# Shaping a nanobody against a VbhA domain protein

The target was a bacterial antitoxin VbhA domain-containing protein: MNDIDARLSPDEVAQARERRLVAMHLQEIEGNPLDADDIAMFEMFEREGWSHERCRAHIMERAAIAKSARAAE

The starting binder was a nanobody (VHH): EVQLVESGGGVVQPGGSLRLSCAASGFTFSDYDMSWVRQAPGKGPEWVSSILLIGGAPLYADSVKGRFTISRDNSKNTLYLQMNSLRPEDTALYYCARDLSPYFGGDYDYSSQGTLVTVSS

In silico complex, binder last:
């Protein structure tokens, strides 16, 4: 299943979580740890088993909302 | 329609420098994680460096840290890899890849053809 509403299998979720933890560690070593809001977002993705495409779309929407809020000031 | 076209490979002496470019078209470049991957003769693919959407710092394999710098220019839809202090073991075919996943290295769906970098005295 390749549509946005498809869910990851438990094995795919476990791999995604491992990849997120590796990325968090590497970002922390570079002096730029993920903030709590980012971590909570990824934990939600993993809990709900969202497809990679759905996760990426959510990230893009969040960024667009933040840009609009700044421009409205 | 998605295209990734790399350039900048060649032959260089140990200690030398090269800058690879990867021009992207057919998609919104700034919306995706991007990576450089290399494959030495007779070896499997090796991850080199990534720029992720989430997280402020580029990521590097231990073997290239301090020598290679990844960057991107969204106005030119181009990804770069600056390679300094090159060693013979850096000899490989280098290609760029788009990652559909927001997770590190989760799903490379498109890659470029590759440009050969040879580090030889």
């Amino acid at each position: 299943m390749n549509d946005i509403d498809a869910r990851l299998s438990p094995d795919e979720v476990a791999q995604a979580r491992e990849r997120r933890l590796v990325a968090m560690h590497l970002q922390e070593i570079e002096g730029n740890p993920l903030d709590a809001d980012d971590i909570a977002m990824f934990e939600m993705f993993e809990r709900e088993g969202w497809s990679h495409e759905r996760c990426r779309a959510h990230i893009m929407e969040r960024a667009a909302i933040a840009k609009s809020a700044r421009a409205a000031e | 329609e998605v295209q990734l076209v790399e350039s900048g490979g060649g032959v260089v002496q140990p200690g030398g420098s090269l800058r690879l470019s990867c021009a992207a078209s057919g998609f919104t470049f700034s919306d995706y994680d991007m990576s450089w991957v290399r494959q030495a003769p007779g070896k499997g693919p090796e991850w080199v460096s990534s720029i992720l959407l989430i997280g402020g710092a580029p990521l590097y394999a231990d073997s290239v840290k301090g020598r290679f710098t990844i960057s991107r220019d969204n106005s030119k839809n181009t990804l770069y890899l600056q390679m300094n202090s090159l060693r013979p073991e850096d000899t490989a075919l280098y290609y760029c890849a788009r990652d559909l996943s927001p997770y590190f290295g989760g799903d490379y769906d498109y890659s470029s053809q590759g440009t050969l970098v040879t580090v030889s005295s």

The site was mostly helical. It offered hydrophobic side chains, including V22, L26, F42, I59, M60 and the loop residue L34, among polar and charged ones such as Q15, R19, Q27, E30, H52 and R56. Numbering runs sequentially along each chain and follows no antibody scheme.

All structures and outcomes here were computed, with a prediction rather than an experiment deciding each comparison. Each design was built on, and compared with, the best one so far, called the incumbent.

## 1. G105L

The replacement G105L, in the binder's third hypervariable loop (CDR3), lowered predicted affinity. Leucine adds hydrophobic surface and restricts the backbone, but neither this design nor the starting one docked reliably, so contacts could not explain the result.

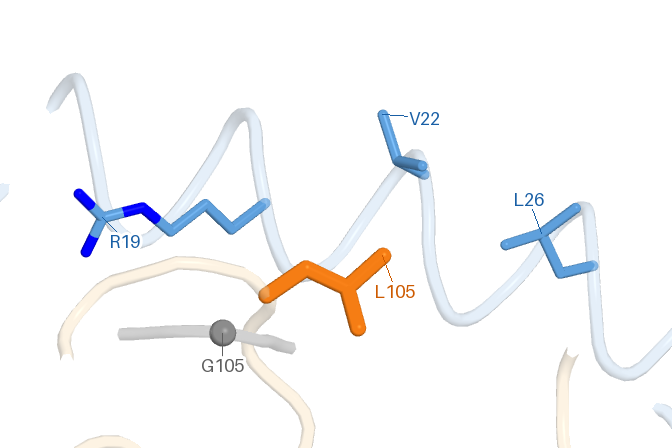
G105L near target R19, V22 and L26, with the old residue in gray, the new one in orange and the target's residues in blue. Only one of the repeated predictions is pictured each time, with dashes for its possible hydrogen bonds; the text goes by what most predictions agree on, which may be fewer bonds.

## 2. G55Y

With G55Y in CDR2, predicted affinity was lower than at the start. The binding mode remained uncertain. A loop turn may prefer glycine to a bulky ring, although no dependable contacts supported that reading.

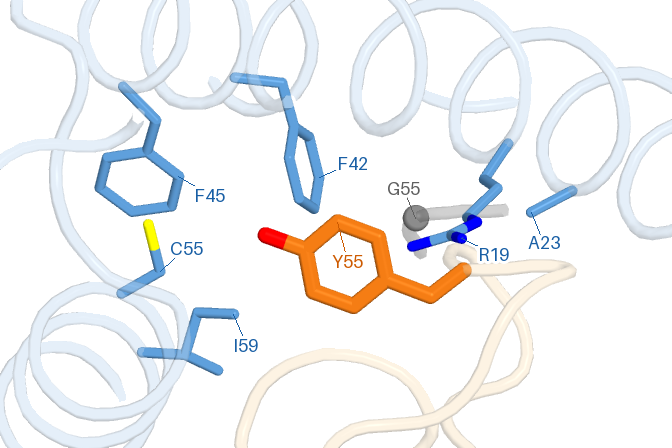
G55Y with target residues including R19, F42 and I59, the old binder laid onto the new pose.

## 3. F104W

F104W enlarged an aromatic side chain in CDR3, and predicted affinity fell. Neither ring had a trustworthy placement on the target, which left the cause open. Phenylalanine stayed.

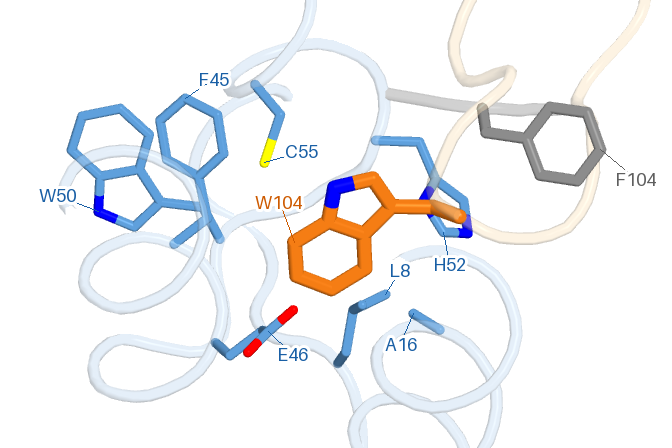
F104W with target residues including F45, W50 and H52, the old binder superimposed on the new pose.

## 4. G56Y

Placing tyrosine at another CDR2 glycine, G56Y, gave lower predicted affinity. The added ring and hydroxyl did not settle the binder into a definite orientation, and the starting design remained the incumbent.

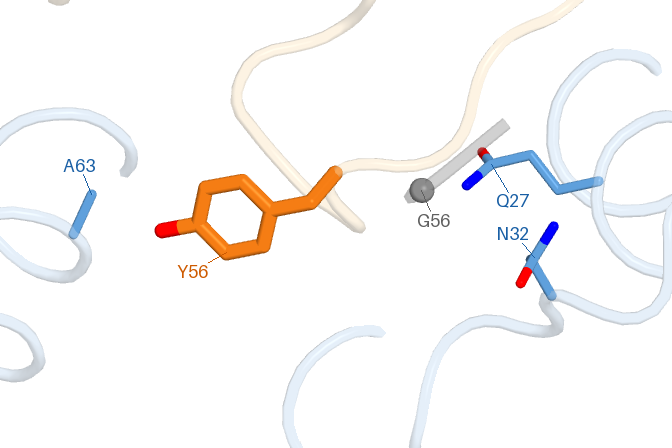
G56Y shown with target Q27, N32 and A63.

## 5. L59I/L100A

L59I/L100A raised predicted affinity, and this design became the incumbent. A credible interface now appeared. Binder I59, on the strand leaving CDR2, rested against target L26 and Q27, while A100 in CDR3 only grazed target R56.

Isoleucine suited the nonpolar surface of target L26, and the smaller alanine may have let CDR3 approach the target. This comparison alone could not separate the two effects.

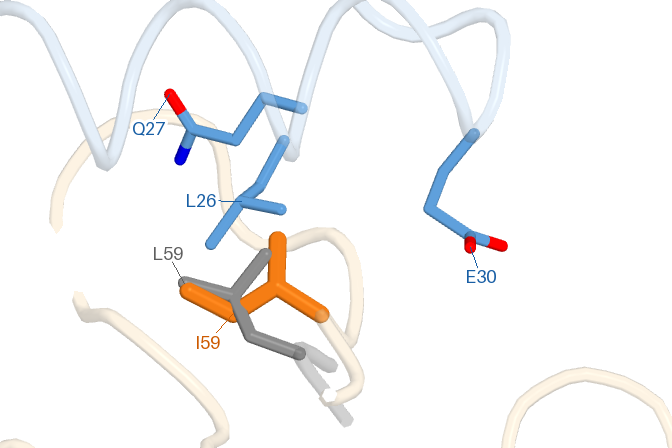
L59I beside target L26, Q27 and E30.

## 6. S101G/G105L/D107E

Predicted affinity was higher after the CDR3 replacements S101G/G105L/D107E, and all were carried forward. Binder S101 had packed against and hydrogen-bonded to target H52, whereas glycine merely brushed H52 and R56. Binder L105 kept its predecessor's backbone hydrogen bond to target R19 and added packing against Q15, A16 and H52. Binder E107, longer than the unengaged aspartate, formed a hydrogen bond to target Q15.

Elsewhere, binder I54 gained contact with target L34, and binder I59 and Y103 with target A23. Binder Y60, K65 and P102 drew away from target E30, I29 and R56, respectively.

No single replacement could take the credit. G105L alone had been unfavorable in design 1, so its value may depend on the surrounding loop.

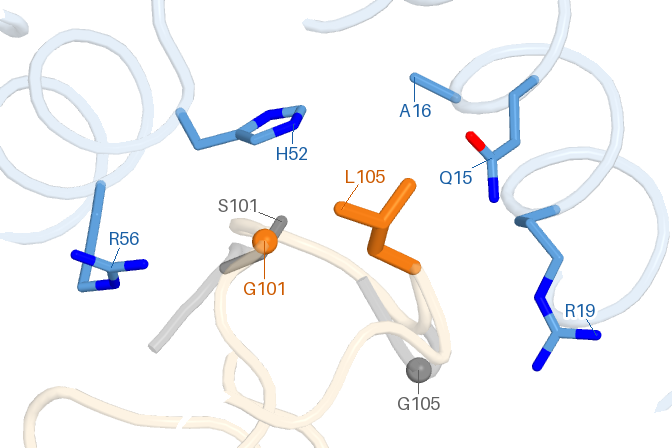
G105L and S101G with target Q15, A16, R19, H52 and R56.

## 7. G101F

G101F made predicted affinity far lower. The binder's glycine had lain close to target H52 and R56, and with phenylalanine the complex was no longer reliably placed. There was probably too little room for a ring at a position that had accommodated serine and glycine.

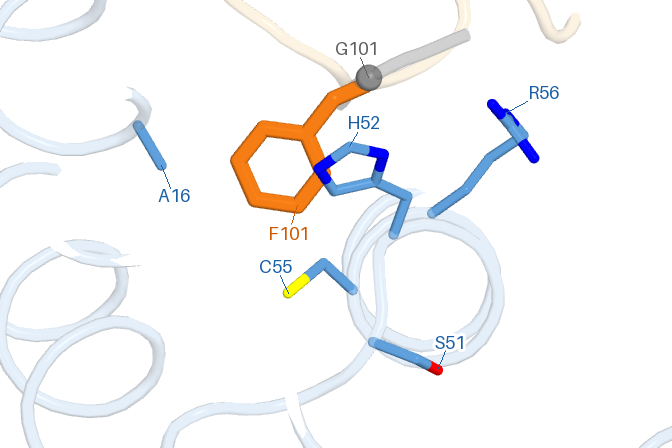
G101F with target residues including H52, C55 and R56.

## 8. I54S/G56N/E107L

The combination I54S/G56N/E107L sharply lowered predicted affinity and left the docking uncertain. In the incumbent, binder I54 nestled against target L34, D38, F42 and I59, and its backbone hydrogen-bonded to target Q27. Binder G56 skimmed target Q27 and N32, and binder E107 bonded to target Q15.

Serine would cover that largely hydrophobic patch poorly, asparagine might strain the turn, and leucine cannot make glutamate's side-chain hydrogen bond. Any of these could have contributed.

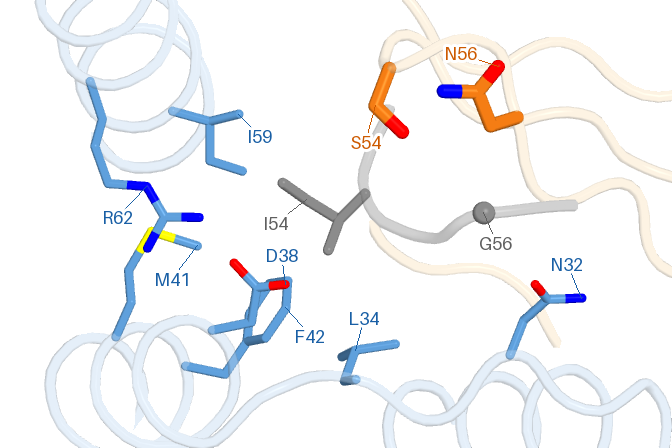
I54S and G56N laid onto the incumbent's pose, with target residues including N32, L34, F42 and I59.

## 9. I54T/P102S

Much lower predicted affinity followed I54T/P102S, and no dependable binding mode remained. Threonine kept the branching of binder I54 but was smaller and more polar, a doubtful match for target L34 and F42. Binder P102 had leaned on target H52 and C55, and serine removed both its ring and its backbone constraint. Lost nonpolar packing was a plausible cause at either position.

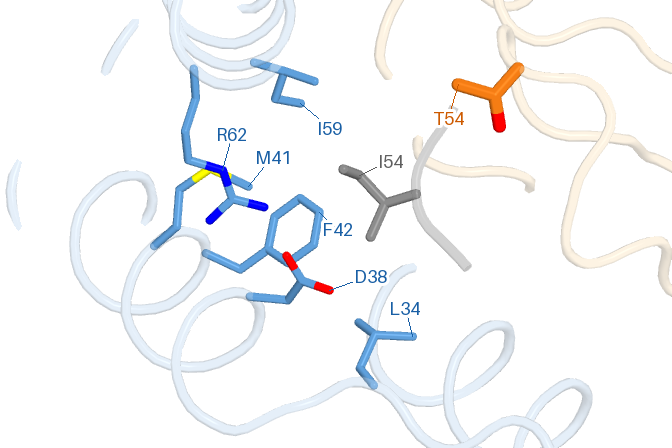
I54T superimposed on the incumbent's pose, with target residues including L34, D38, F42 and I59.

## 10. D99Q/G106W

With D99Q/G106W in CDR3, predicted affinity dropped steeply and the binder's placement became unreliable. Binder D99 had made only glancing contact with target R56, as had binder G106 with target R19. Glutamine removed a negative charge near an arginine, while tryptophan added great bulk to the loop. Either might have disturbed the fit of CDR3.

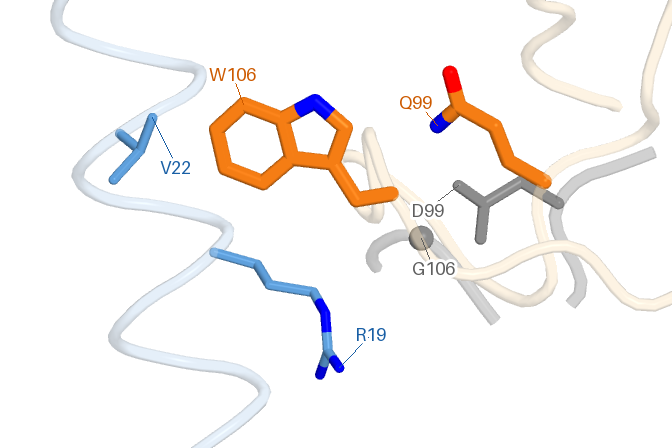
G106W and D99Q shown with target R19 and V22.

## 11. I59L

Restoring the original leucine with I59L left predicted affinity essentially unchanged, so the incumbent kept isoleucine. Both isomers lay against target A23, L26 and Q27. Binder W47 lost its contact with target L26, and binder I54 its backbone bond to target Q27, at no evident cost.

This tolerance suggested that L100A had mattered more in design 5, although the reversal was made with a different CDR3 sequence.

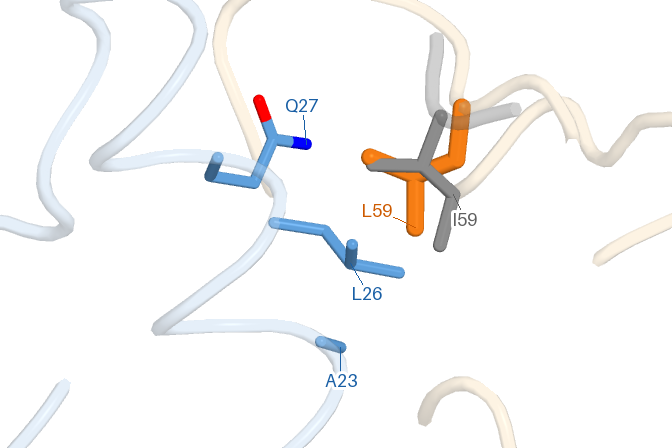
I59L beside target A23, L26 and Q27.

## 12. Y103F

Y103F removed a hydroxyl from CDR3 and lowered predicted affinity. The ring still sat among target R20, A23, L34 and F42, but the hydrogen bond to target Q27 was gone. Binder I59 also lost contact with target A23. Since the ring's packing survived, the missing polar bond was the likeliest explanation, and tyrosine was retained.

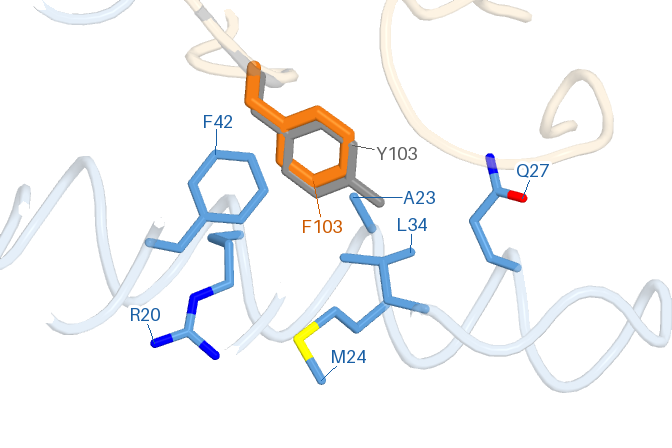
Y103F among target R20, A23, M24, Q27, L34 and F42.

## 13. P58K

Predicted affinity rose with P58K, at the end of CDR2, making this design the incumbent. Proline had no persistent target contact, and lysine came just within reach of target E30. Binder L52 and A57 gained packing against target Q27, and binder L53 against target M60. Binder I54 lost its backbone bond to target Q27, and binder I59 its contact with target A23.

Charge attraction may have helped, but removing proline may equally have allowed CDR2 to settle differently.

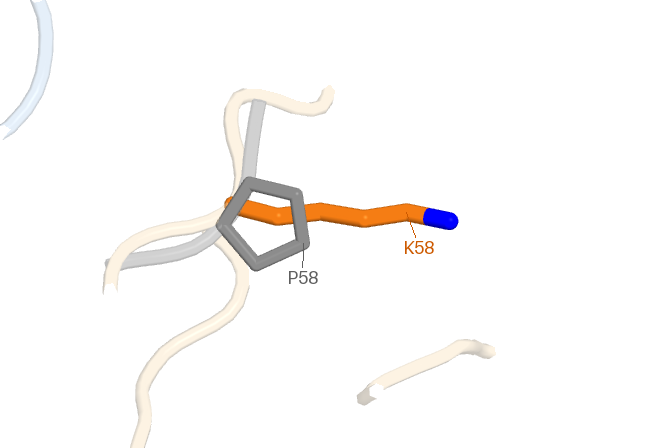
P58K on the binder, with no target residue close enough to be drawn.

## 14. G106P

G106P left predicted affinity far below the incumbent's. The binder's glycine had only brushed target R19, yet the proline design had no reliable docking. Together with design 10, this suggested that CDR3 needed glycine's small size or backbone freedom here.

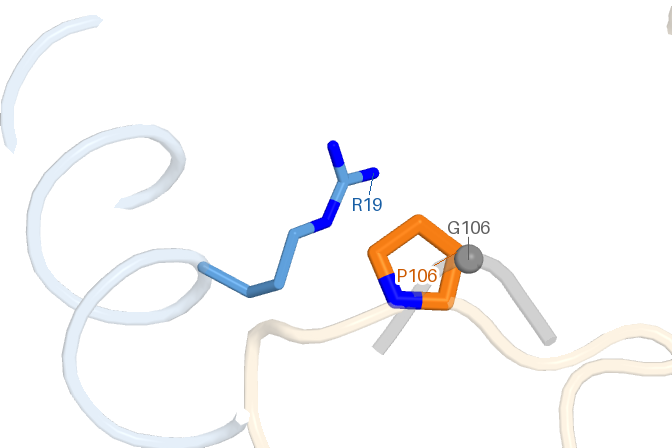
G106P laid onto the incumbent's pose, near target R19.

## 15. F29I

The CDR1 replacement F29I gave higher predicted affinity and was kept. Neither side chain consistently touched the target, although binder Y103 gained packing against target M24. A change in the nanobody's internal packing may have adjusted the loops, but direct contacts did not explain the gain.

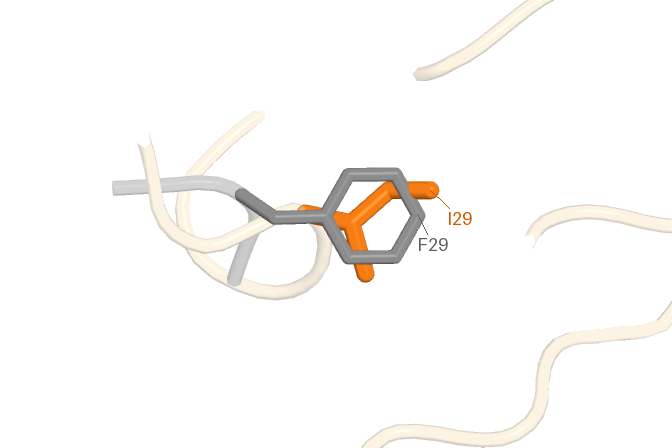
F29I on the binder, with no target residue near enough to appear.

## 16. D31R/Y32N/A57T

For D31R/Y32N/A57T, spanning CDR1 and CDR2, predicted affinity was much lower, and the incumbent stood. Binder R31 still lay against target M60. Binder position 32 exchanged aromatic packing against target R56 for a hydrogen bond. Binder T57 kept the contact with target Q27, added a hydrogen bond to it and reached target N32. Binder Y103 lost contact with target M24.

New hydrogen bonds thus did not guarantee a gain. Losing the tyrosine ring, adding positive charge near an arginine-bearing helix or desolvating the new polar groups might have outweighed them.

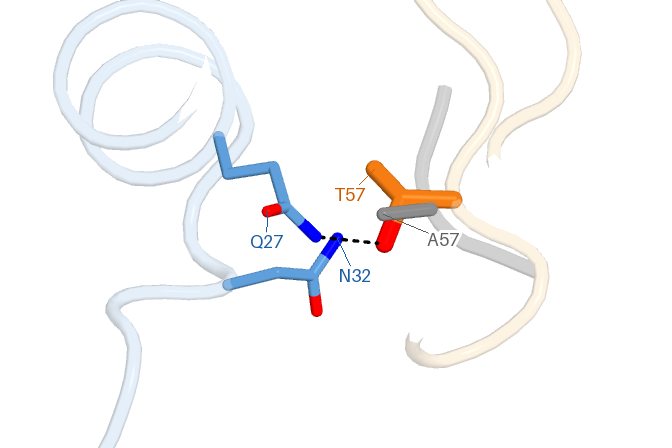
A57T beside target Q27 and N32.

## What this target wants from a binder

Design 15 was the best overall. It carried F29I/P58K/L59I/L100A/S101G/G105L/D107E, with a confidently modelled interface and far higher predicted affinity than the start.

Its sequence was: EVQLVESGGGVVQPGGSLRLSCAASGFTISDYDMSWVRQAPGKGPEWVSSILLIGGAKIYADSVKGRFTISRDNSKNTLYLQMNSLRPEDTALYYCARDAGPYFLGEYDYSSQGTLVTVSS

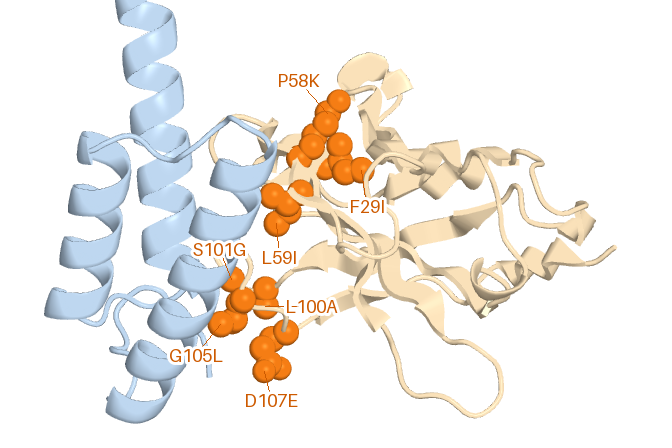
The whole final complex, with the target in pale blue, the binder in pale orange and the side chains that differ from the start as orange spheres.

The predictions favored a CDR3 that combined packing with well-placed hydrogen bonds. Binder Y103 laid its ring among target A23, M24, L34 and F42 and bonded to Q27. Binder P102 met target H52, C55 and R56, binder F104 covered target R19, V22, A23 and L26, and binder L105 met target Q15, A16 and H52. The backbones of F104 and L105 bonded to target R19, and that of binder A100 to target R56, while binder E107 reached target Q15.

Around CDR2, the favored side chains were hydrophobic: L53 against target I59 and M60, I54 against target L34 and F42, and either isoleucine or leucine at binder 59. The predictions also preferred lysine to proline at binder 58, isoleucine to phenylalanine at 29, and small residues at 100, 101 and 106.

They argued against a bulky ring at binder 101, proline at 106 and loss of the Y103 hydroxyl. Polar replacements at binder 54 and 102, and changes to D31, Y32 and A57, also warranted caution, though that evidence came only from combined replacements.